The binder, a nanobody, covers a patch of strands and adjoining loops on the large ribosomal subunit protein bL21c, where exposed backbone runs among hydrophobic and charged side chains. All structures and outcomes described here are model predictions, and none comes from an experiment.

Target sequence: MLYAIIEASGKQLWIEPGFFYDLNRIEANPGDSIFFERVLLVKNNEEILVGNPCLSRVKVEATVLRHLRAKKVLVYKMKPKKGTRLKQGHRQDLTRIMINSIHINNKVVTK

Starting nanobody: QVQLVESGGGLVQAGGSLRLSCAASESLSSLNSMGWFRQAPGPEREFVATIDLTEFILYYRNSVKGRFTISRDNAKNTVYLQMNNMKPEDTAVYYCAASYRPYTLRAEDFAYWGQGTQVTVSS

Predicted starting complex, target first:
């Protein structure tokens, strides 16, 4: 079992090679390569590497797939008096990425 | 006002290596993006590699991925571009750039630019 925990989009993400994830909008083009340097943990079968706080020789490679917007979400703003509601539509700009591989000491780790 | 000073350019044979440096006049912690663009003959500067300094996400142009490595030294307020296995098509003027915008590799988002350094790769 091979996975990592990274810091991206202001949160911690559990990621596995071969899966895609949606992040806050990144100003990059589809097909561009990105590498995440803030890697907190890597699980490689029975071995666990834990950072302090980050693993300095680990990077996670990803490819930008496309840009999209999240489904519309209604946001209620309640005024405390008279029960007045204010509805506001919001769609967050996102970038879908594919996790390609985890690199330790510049070498790709395989399952 | 951020001032950027590049160094390390020059002439190299194909397959060789060069390391570019870009010293910033203020702390890297106050900037959100830094990186390298290049211009061969033509009107536009081409993205090469940038780093987002808020979340440490590295961006590479696909043609340089695996050959070039962007890095930083916060103590020296310096960003580096290690260029390995260089090819004649890498010949260009290389510019360091900086931005207060995070998550970008687009030249129009970079407000501060160095003077440029010539890199020439001979066959």
């Amino acid at each position: 079992m091979l996975y990592a925990i990274i810091e991206a989009s202001g949160k911690q993400l559990w990621i596995e090679p071969g899966f895609f994830y949606d992040l806050n909008r990144i100003e990059a083009n589809p097909g561009d390569s990105i590498f995440f340097e803030r890697v907190l943990l890597v699980k490689n079968n029975e071995e666990i590497l834990v950072g302090n706080p980050c693993l300095s020789r680990v990077k996670v490679e990803a490819t930008v797939l496309r840009h999209l917007r999240a489904k519309k979400v209604l946001v209620y703003k309640m005024k405390p008096k008279k029960g007045t509601r204010l509805k506001q539509g919001h769609r967050q700009d996102l970038t879908r990425i594919m996790i390609n591989s985890i690199h330790i000491n510049n070498k790709v780790v395989t399952k | 006002q951020v001032q950027l000073v590049e160094s390390g350019g020059g002439l190299v044979q194909a397959g060789g290596s060069l390391r570019l440096s870009c010293a910033a006049s203020e702390s890297l912690s106050s900037l959100n993006s830094m990186g390298w663009f290049r211009q061969a003959p033509g009107p536009e500067r081409e993205f090469v590699a940038t780093i987002d300094l808020t979340e440490f996400i590295l961006y590479y142009r696909n043609s340089v991925k695996g050959r070039f490595t962007i890095s930083r030294d916060n103590a020296k307020n310096t960003v580096y571009l290690q260029m390995n296995n260089m090819k004649p098509e890498d010949t260009a003027v290389y510019y360091c750039a900086a931005s207060y915008r995070p998550y970008t590799l687009r030249a129009e988002d970079f407000a501060y630019w160095g003077q440029g350094t010539q890199v020439t790769v001979s066959s």

Numbering is sequential along each chain. Initially, the binder's CDR2 pairs with the backbone of target Phe35 and Glu37, while CDR3 lies along target Glu27 and Ala28. Each candidate is built from, and compared with, the parent sequence, the best design so far.

The first candidate carries L105F in CDR3, and the predicted effect is strongly negative. Binder Leu105 rests against target Ala28 and makes a backbone hydrogen bond with Glu27. With phenylalanine, the nanobody cannot be placed reliably, perhaps because the rigid ring fits this loop poorly.

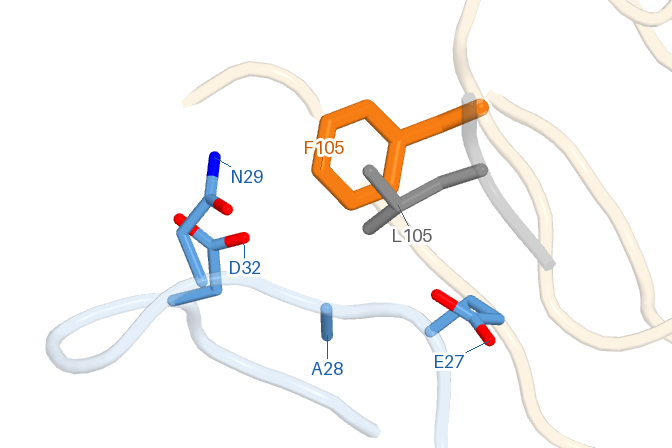
L105F near target Glu27 and Ala28, with the old side chain gray, the new one orange and target residues blue. Each close-up shows one of several predicted models, with close polar atoms joined by dashes; the text counts only contacts that most of the models share.

Together, the CDR3 swaps L105V and D109N are predicted to stabilize the complex greatly. Binder Val105 keeps the contact with target Ala28 but loses the backbone bond. Binder Asp109 only grazes target Glu27, whereas Asn109 hydrogen-bonds to it, plausibly because an amide escapes the repulsion between two acids. Either swap could be responsible, and both enter the parent sequence.

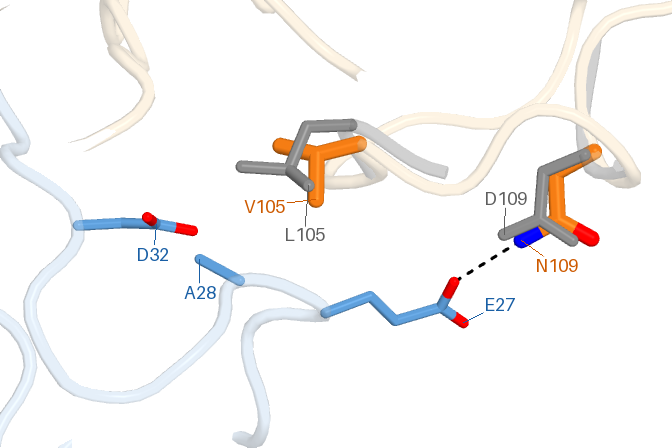
L105V and D109N near target Glu27 and Ala28.

Combining E55D in CDR2 with V105L has a large negative predicted effect. Binder Glu55 touches target Ala8 and bonds to the backbone of Ser9 and Gly10, but the shorter aspartate keeps only the Ser9 bond. Leucine still meets target Ala28, while neighboring binder Arg106 leaves target Glu27. The two swaps' contributions cannot be separated.

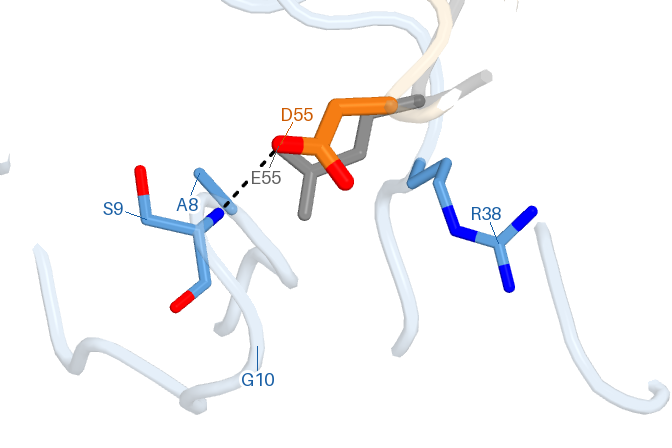
E55D beside target Ala8, Ser9 and Gly10.

I57M in CDR2, paired with V105F, is predicted to destabilize the complex severely. In the parent sequence, binder Ile57 lies against target Phe36 and Val105 against target Ala28, but this candidate has no dependable binding arrangement. Phenylalanine at 105 is suspect given its earlier result, so methionine cannot be judged.

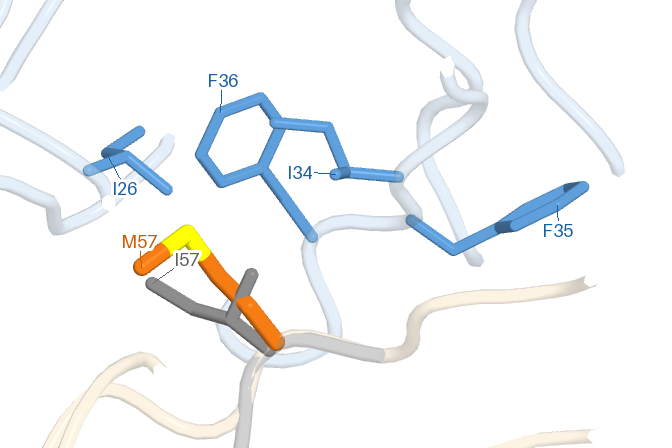
I57M near target Ile34 and Phe36.

For the CDR2 swaps E55P and Y59L, the predicted effect is negative. Proline lacks the carboxylate that bonds to the backbone of target Ser9 and Gly10. At binder position 59, tyrosine spans target Ile26 and Ile34, whereas leucine reaches only Ile34. New contacts from binder Ile57 and Tyr103 apparently fail to compensate.

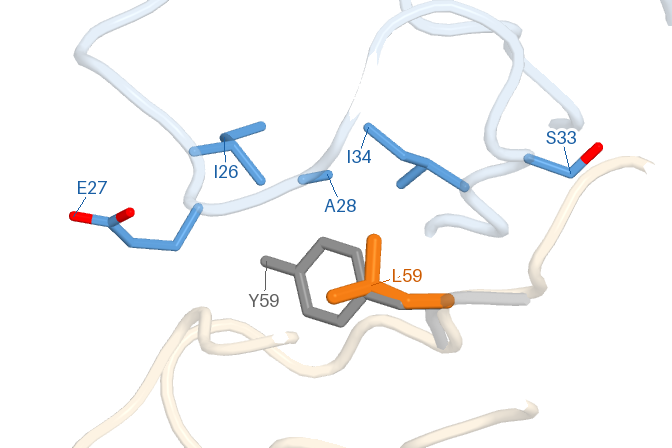
Y59L near target Ile26 and Ile34.

Y59I alone is predicted to stabilize the complex. The isoleucine only brushes target Ile26, Ala28, Ser33 and Ile34, but binder Tyr60 now meets target Ser33, and binder Val105 meets target Glu27. A compact, strand-favoring side chain may let its neighbors settle closer. Ile59 joins the parent sequence.

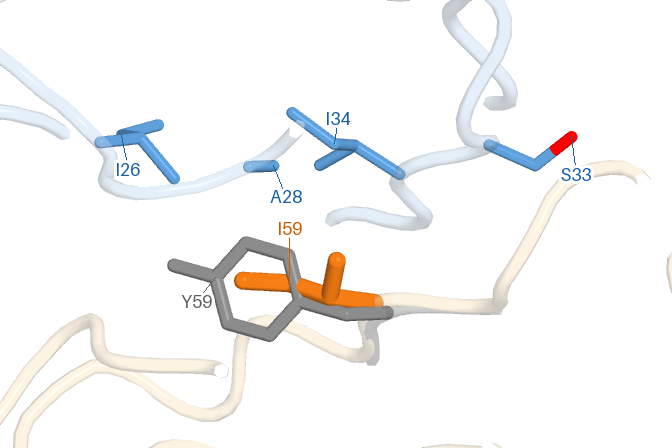
Y59I among target Ile26, Ala28, Ser33 and Ile34.

L58V in CDR2 and Y103N in CDR3 leave predicted stability about the same. Valine gives up leucine's packing against target Phe35 and Glu37. Both binder positions keep their backbone bonds, 58 to target Phe35 and 103 to target Glu27, as such bonds need no particular side chain. The parent sequence stands.

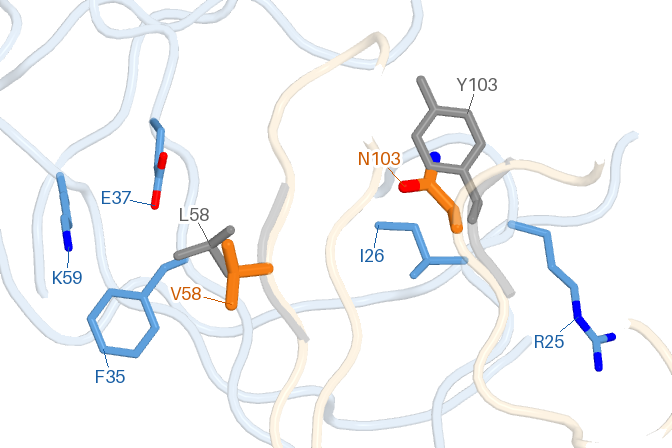
L58V and Y103N near target Ile26, Phe35 and Glu37.

With L58I, the predicted effect is negative. Isoleucine retains the backbone bond and the contact with target Glu37 but no longer lies against Phe35. The valine candidate also loses that packing, without a net cost, so the contacts do not fully explain this result.

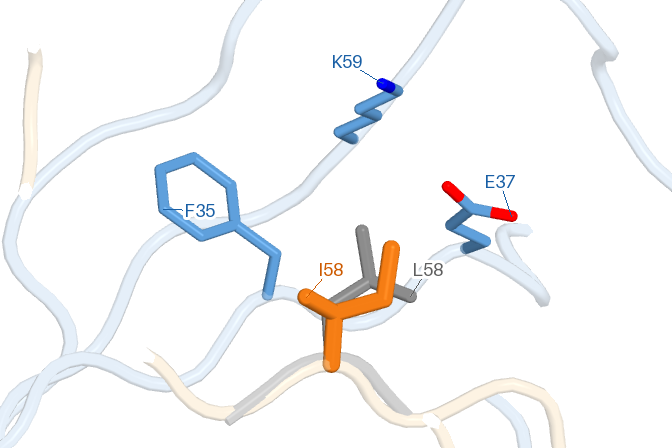
L58I beside target Phe35, Glu37 and Lys59.

The pair I59H and Y103K is predicted to destabilize the complex markedly. Binder His59 presses against target Ile34, and Lys103 preserves the backbone bond to target Glu27. However, the neighboring contacts gained with Ile59 disappear. A polar ring may suit this hydrophobic spot poorly, though the lysine could also contribute.

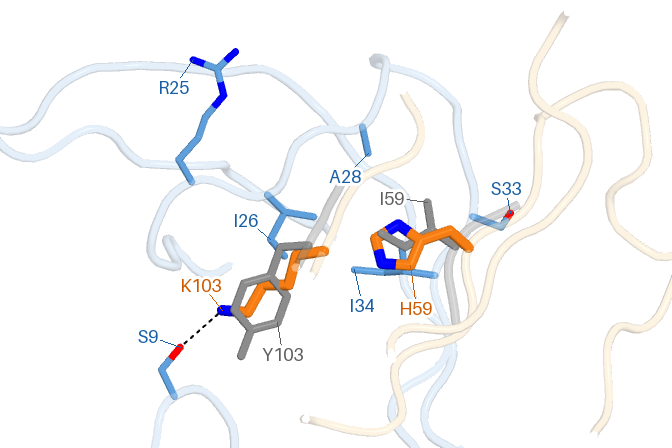
I59H and Y103K near target Ser9, Ile26 and Ile34.

Introducing L58Y and, in CDR3, T104Y gives a positive predicted effect. Binder Tyr58 keeps leucine's contacts, extends to target Lys59 and adds a hydrogen bond to target Glu37. A ring bearing a hydroxyl suits this mix of aromatic and charged neighbors. Binder Tyr104 covers target Ile26 and Glu27, where threonine makes only a glancing contact with Glu27. Both swaps are carried forward.

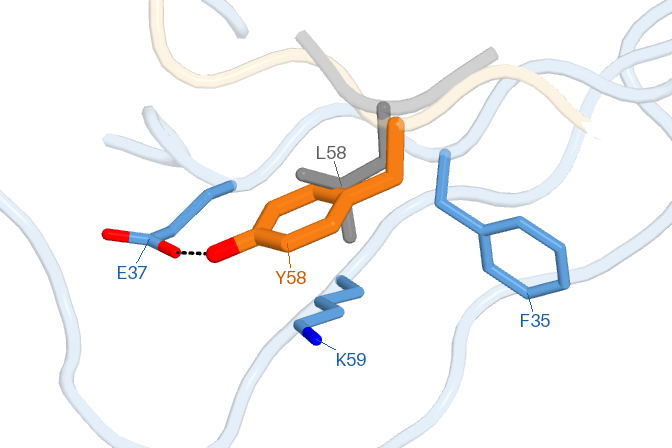
L58Y beside target Phe35, Glu37 and Lys59.

F56M and I59N, both in CDR2, are predicted to destabilize the complex sharply. In the parent sequence, binder Phe56 lies against target Glu37 and Arg38, and Ile59 against target Ile34. After the swaps, no trustworthy placement emerges. A polar amide facing Ile34 is a plausible cause, but it is not tested alone.

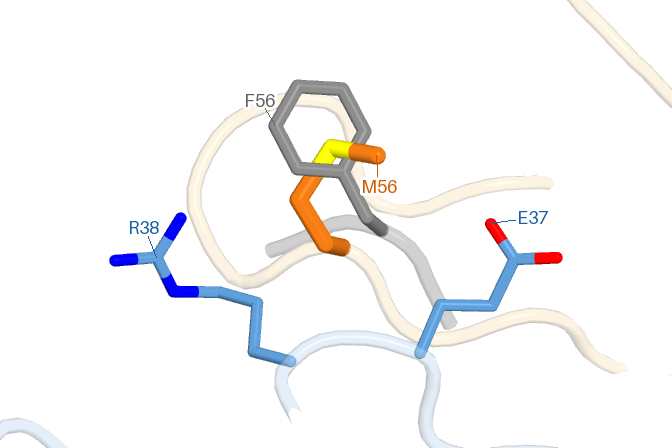
F56M near target Glu37 and Arg38.

For E55D with the CDR3 swap P102L, the predicted effect is neutral. Binder Asp55 keeps the bond to the backbone of target Ser9 and touches Ala8, while position 102 goes from marginal contact to none that persists. Aspartate is thus tolerated here, hinting that Leu105 matters in the earlier E55D candidate, although the parent sequences differ. Neither swap is kept.

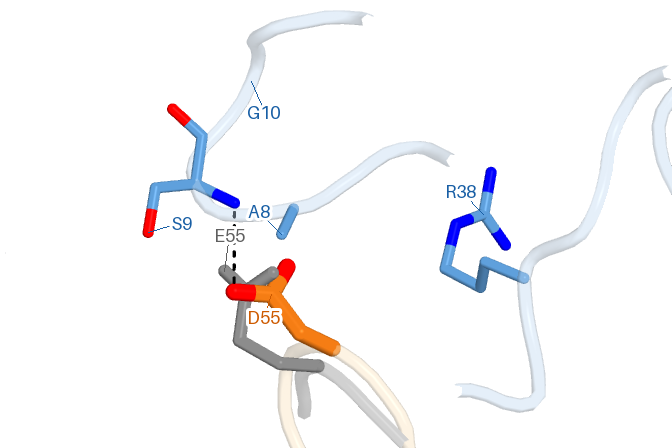
E55D beside target Ala8 and Ser9.

Y104N makes little difference to predicted stability. Asparagine trades the ring's packing against target Ile26 and Glu27 for a hydrogen bond to Glu27 involving backbone. The ring appears dispensable, which suggests that Tyr58 supplies more of their joint gain. The parent sequence retains Tyr104.

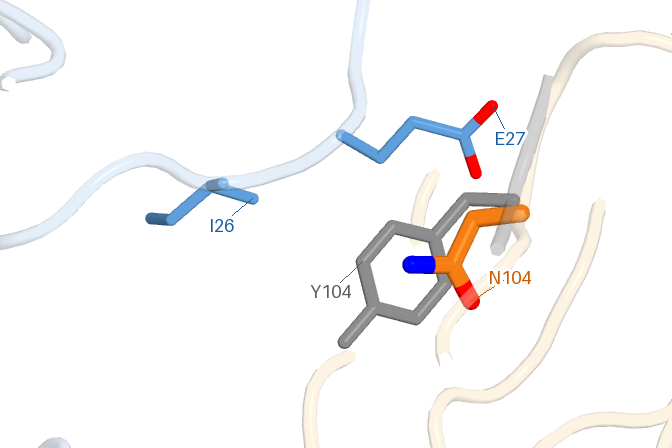
Y104N beside target Ile26 and Glu27.

When F56L accompanies V105R, the predicted effect is again neutral. Binder Leu56 reproduces phenylalanine's contacts. Binder Arg105 reaches beyond target Ala28 to Glu27 and Asn29 and forms a salt bridge with Asp32. A long, flexible side chain apparently fits here, but the cost of desolvating and ordering it may cancel the gain. The pair is set aside.

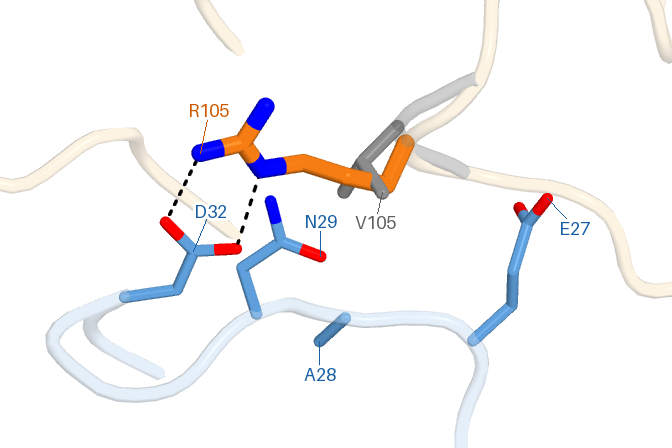
V105R among target Glu27, Ala28, Asn29 and Asp32.

On its own, F56L leaves predicted stability essentially unchanged. The backbone bond to target Glu37 and the packing against Glu37 and Arg38 all persist, so an aromatic ring seems unnecessary. This also implies that V105R is roughly neutral. Phe56 stays.

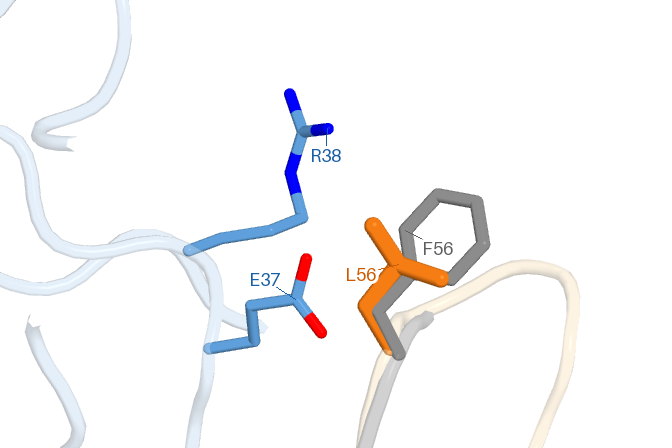
F56L beside target Glu37 and Arg38.

P102K likewise has no appreciable predicted effect. Proline and lysine both merely skim target Glu27, and the added positive charge forms no salt bridge. This binder position seems peripheral, and the parent sequence is unchanged.

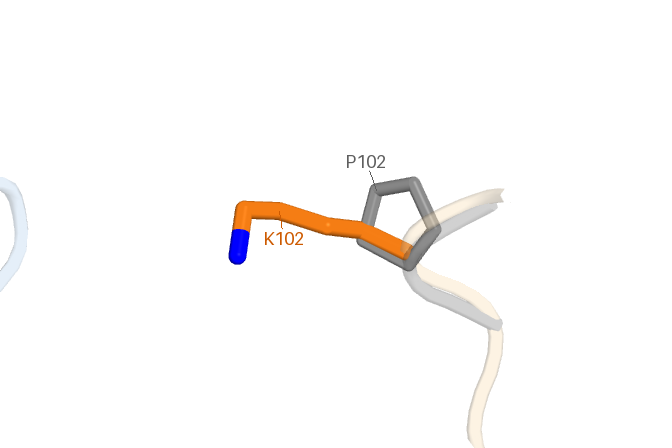
P102K, with no target residue close enough to be drawn.

Reverting through Y58L and V105L is predicted to destabilize the complex. Binder Leu58 loses tyrosine's hydrogen bond to target Glu37 and its reach to target Lys59, and the salt bridge from binder Lys65 to target Glu61 disappears. Binder Leu105 adds contact with target Glu27, without rescuing the pair.

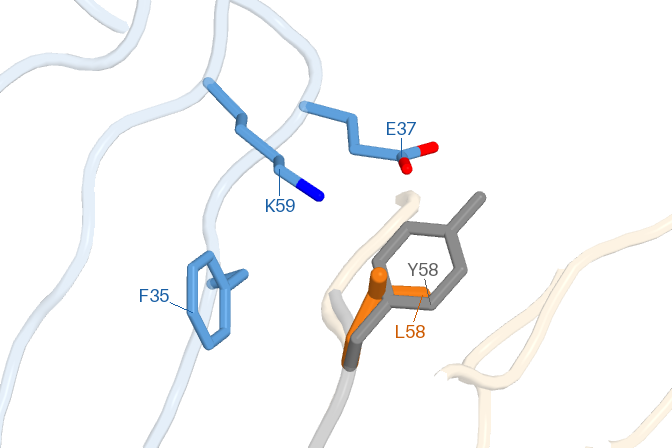
Y58L beside target Phe35, Glu37 and Lys59.

The predicted effect of Y58W with I59Y is strongly negative. Tryptophan makes the same contacts as Tyr58, and binder Tyr59 spreads from target Ile34 onto Ile26 and Ala28, while binder Tyr104 loses target Ile26. The contacts alone explain little. Crowding at position 59 would agree with the earlier benefit of Y59I, but tryptophan may share the cost.

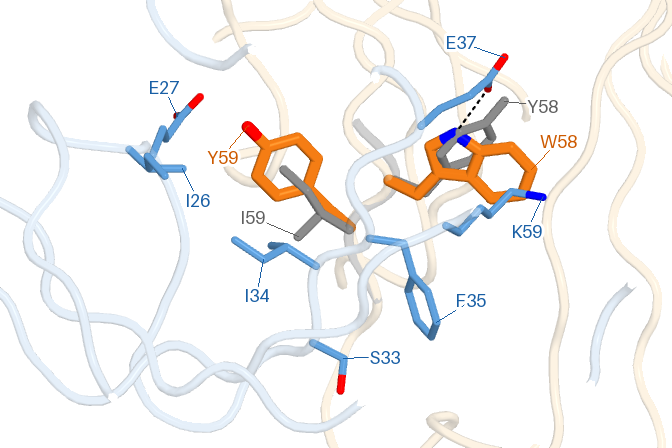
Y58W and I59Y near target Ile26, Ile34, Phe35 and Glu37.

The best design carries L58Y, Y59I, T104Y, L105V and D109N. It is predicted to form a far more stable complex than the starting nanobody, with a confidently modelled interface.

Final sequence: QVQLVESGGGLVQAGGSLRLSCAASESLSSLNSMGWFRQAPGPEREFVATIDLTEFIYIYRNSVKGRFTISRDNAKNTVYLQMNNMKPEDTAVYYCAASYRPYYVRAENFAYWGQGTQVTVSS

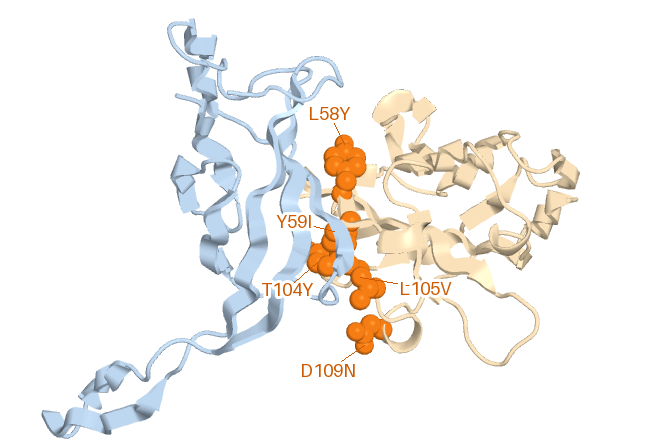
The final complex, with the target pale blue, the binder pale orange and side chains that differ from the start as orange spheres.

For this target, the predictions favor a binder whose residues 56, 58 and 60 pair with the backbone of target Glu37, Phe35 and Ser33. Binder position 56 accepts phenylalanine or leucine, and Ile57 supplies hydrophobic contact with target Ile26 and Phe36. Position 58 does best with tyrosine, which both packs and hydrogen-bonds, and position 59 with a compact isoleucine facing target Ile34. Around this core, an acid at binder position 55 bonds to the backbone of target Ser9, while framework Lys65 and Arg72 form salt bridges with target Glu61 and Glu37.

In CDR3, the predictions favor valine at 105, against target Ala28, together with uncharged asparagine at 109. Arginine is tolerated at 105, and positions 102 and 104 are permissive. They disfavor phenylalanine at 105, isoleucine at 58 and tyrosine at 59. Leucine at 105 and polar residues at 59 also look risky, although that evidence comes from paired swaps.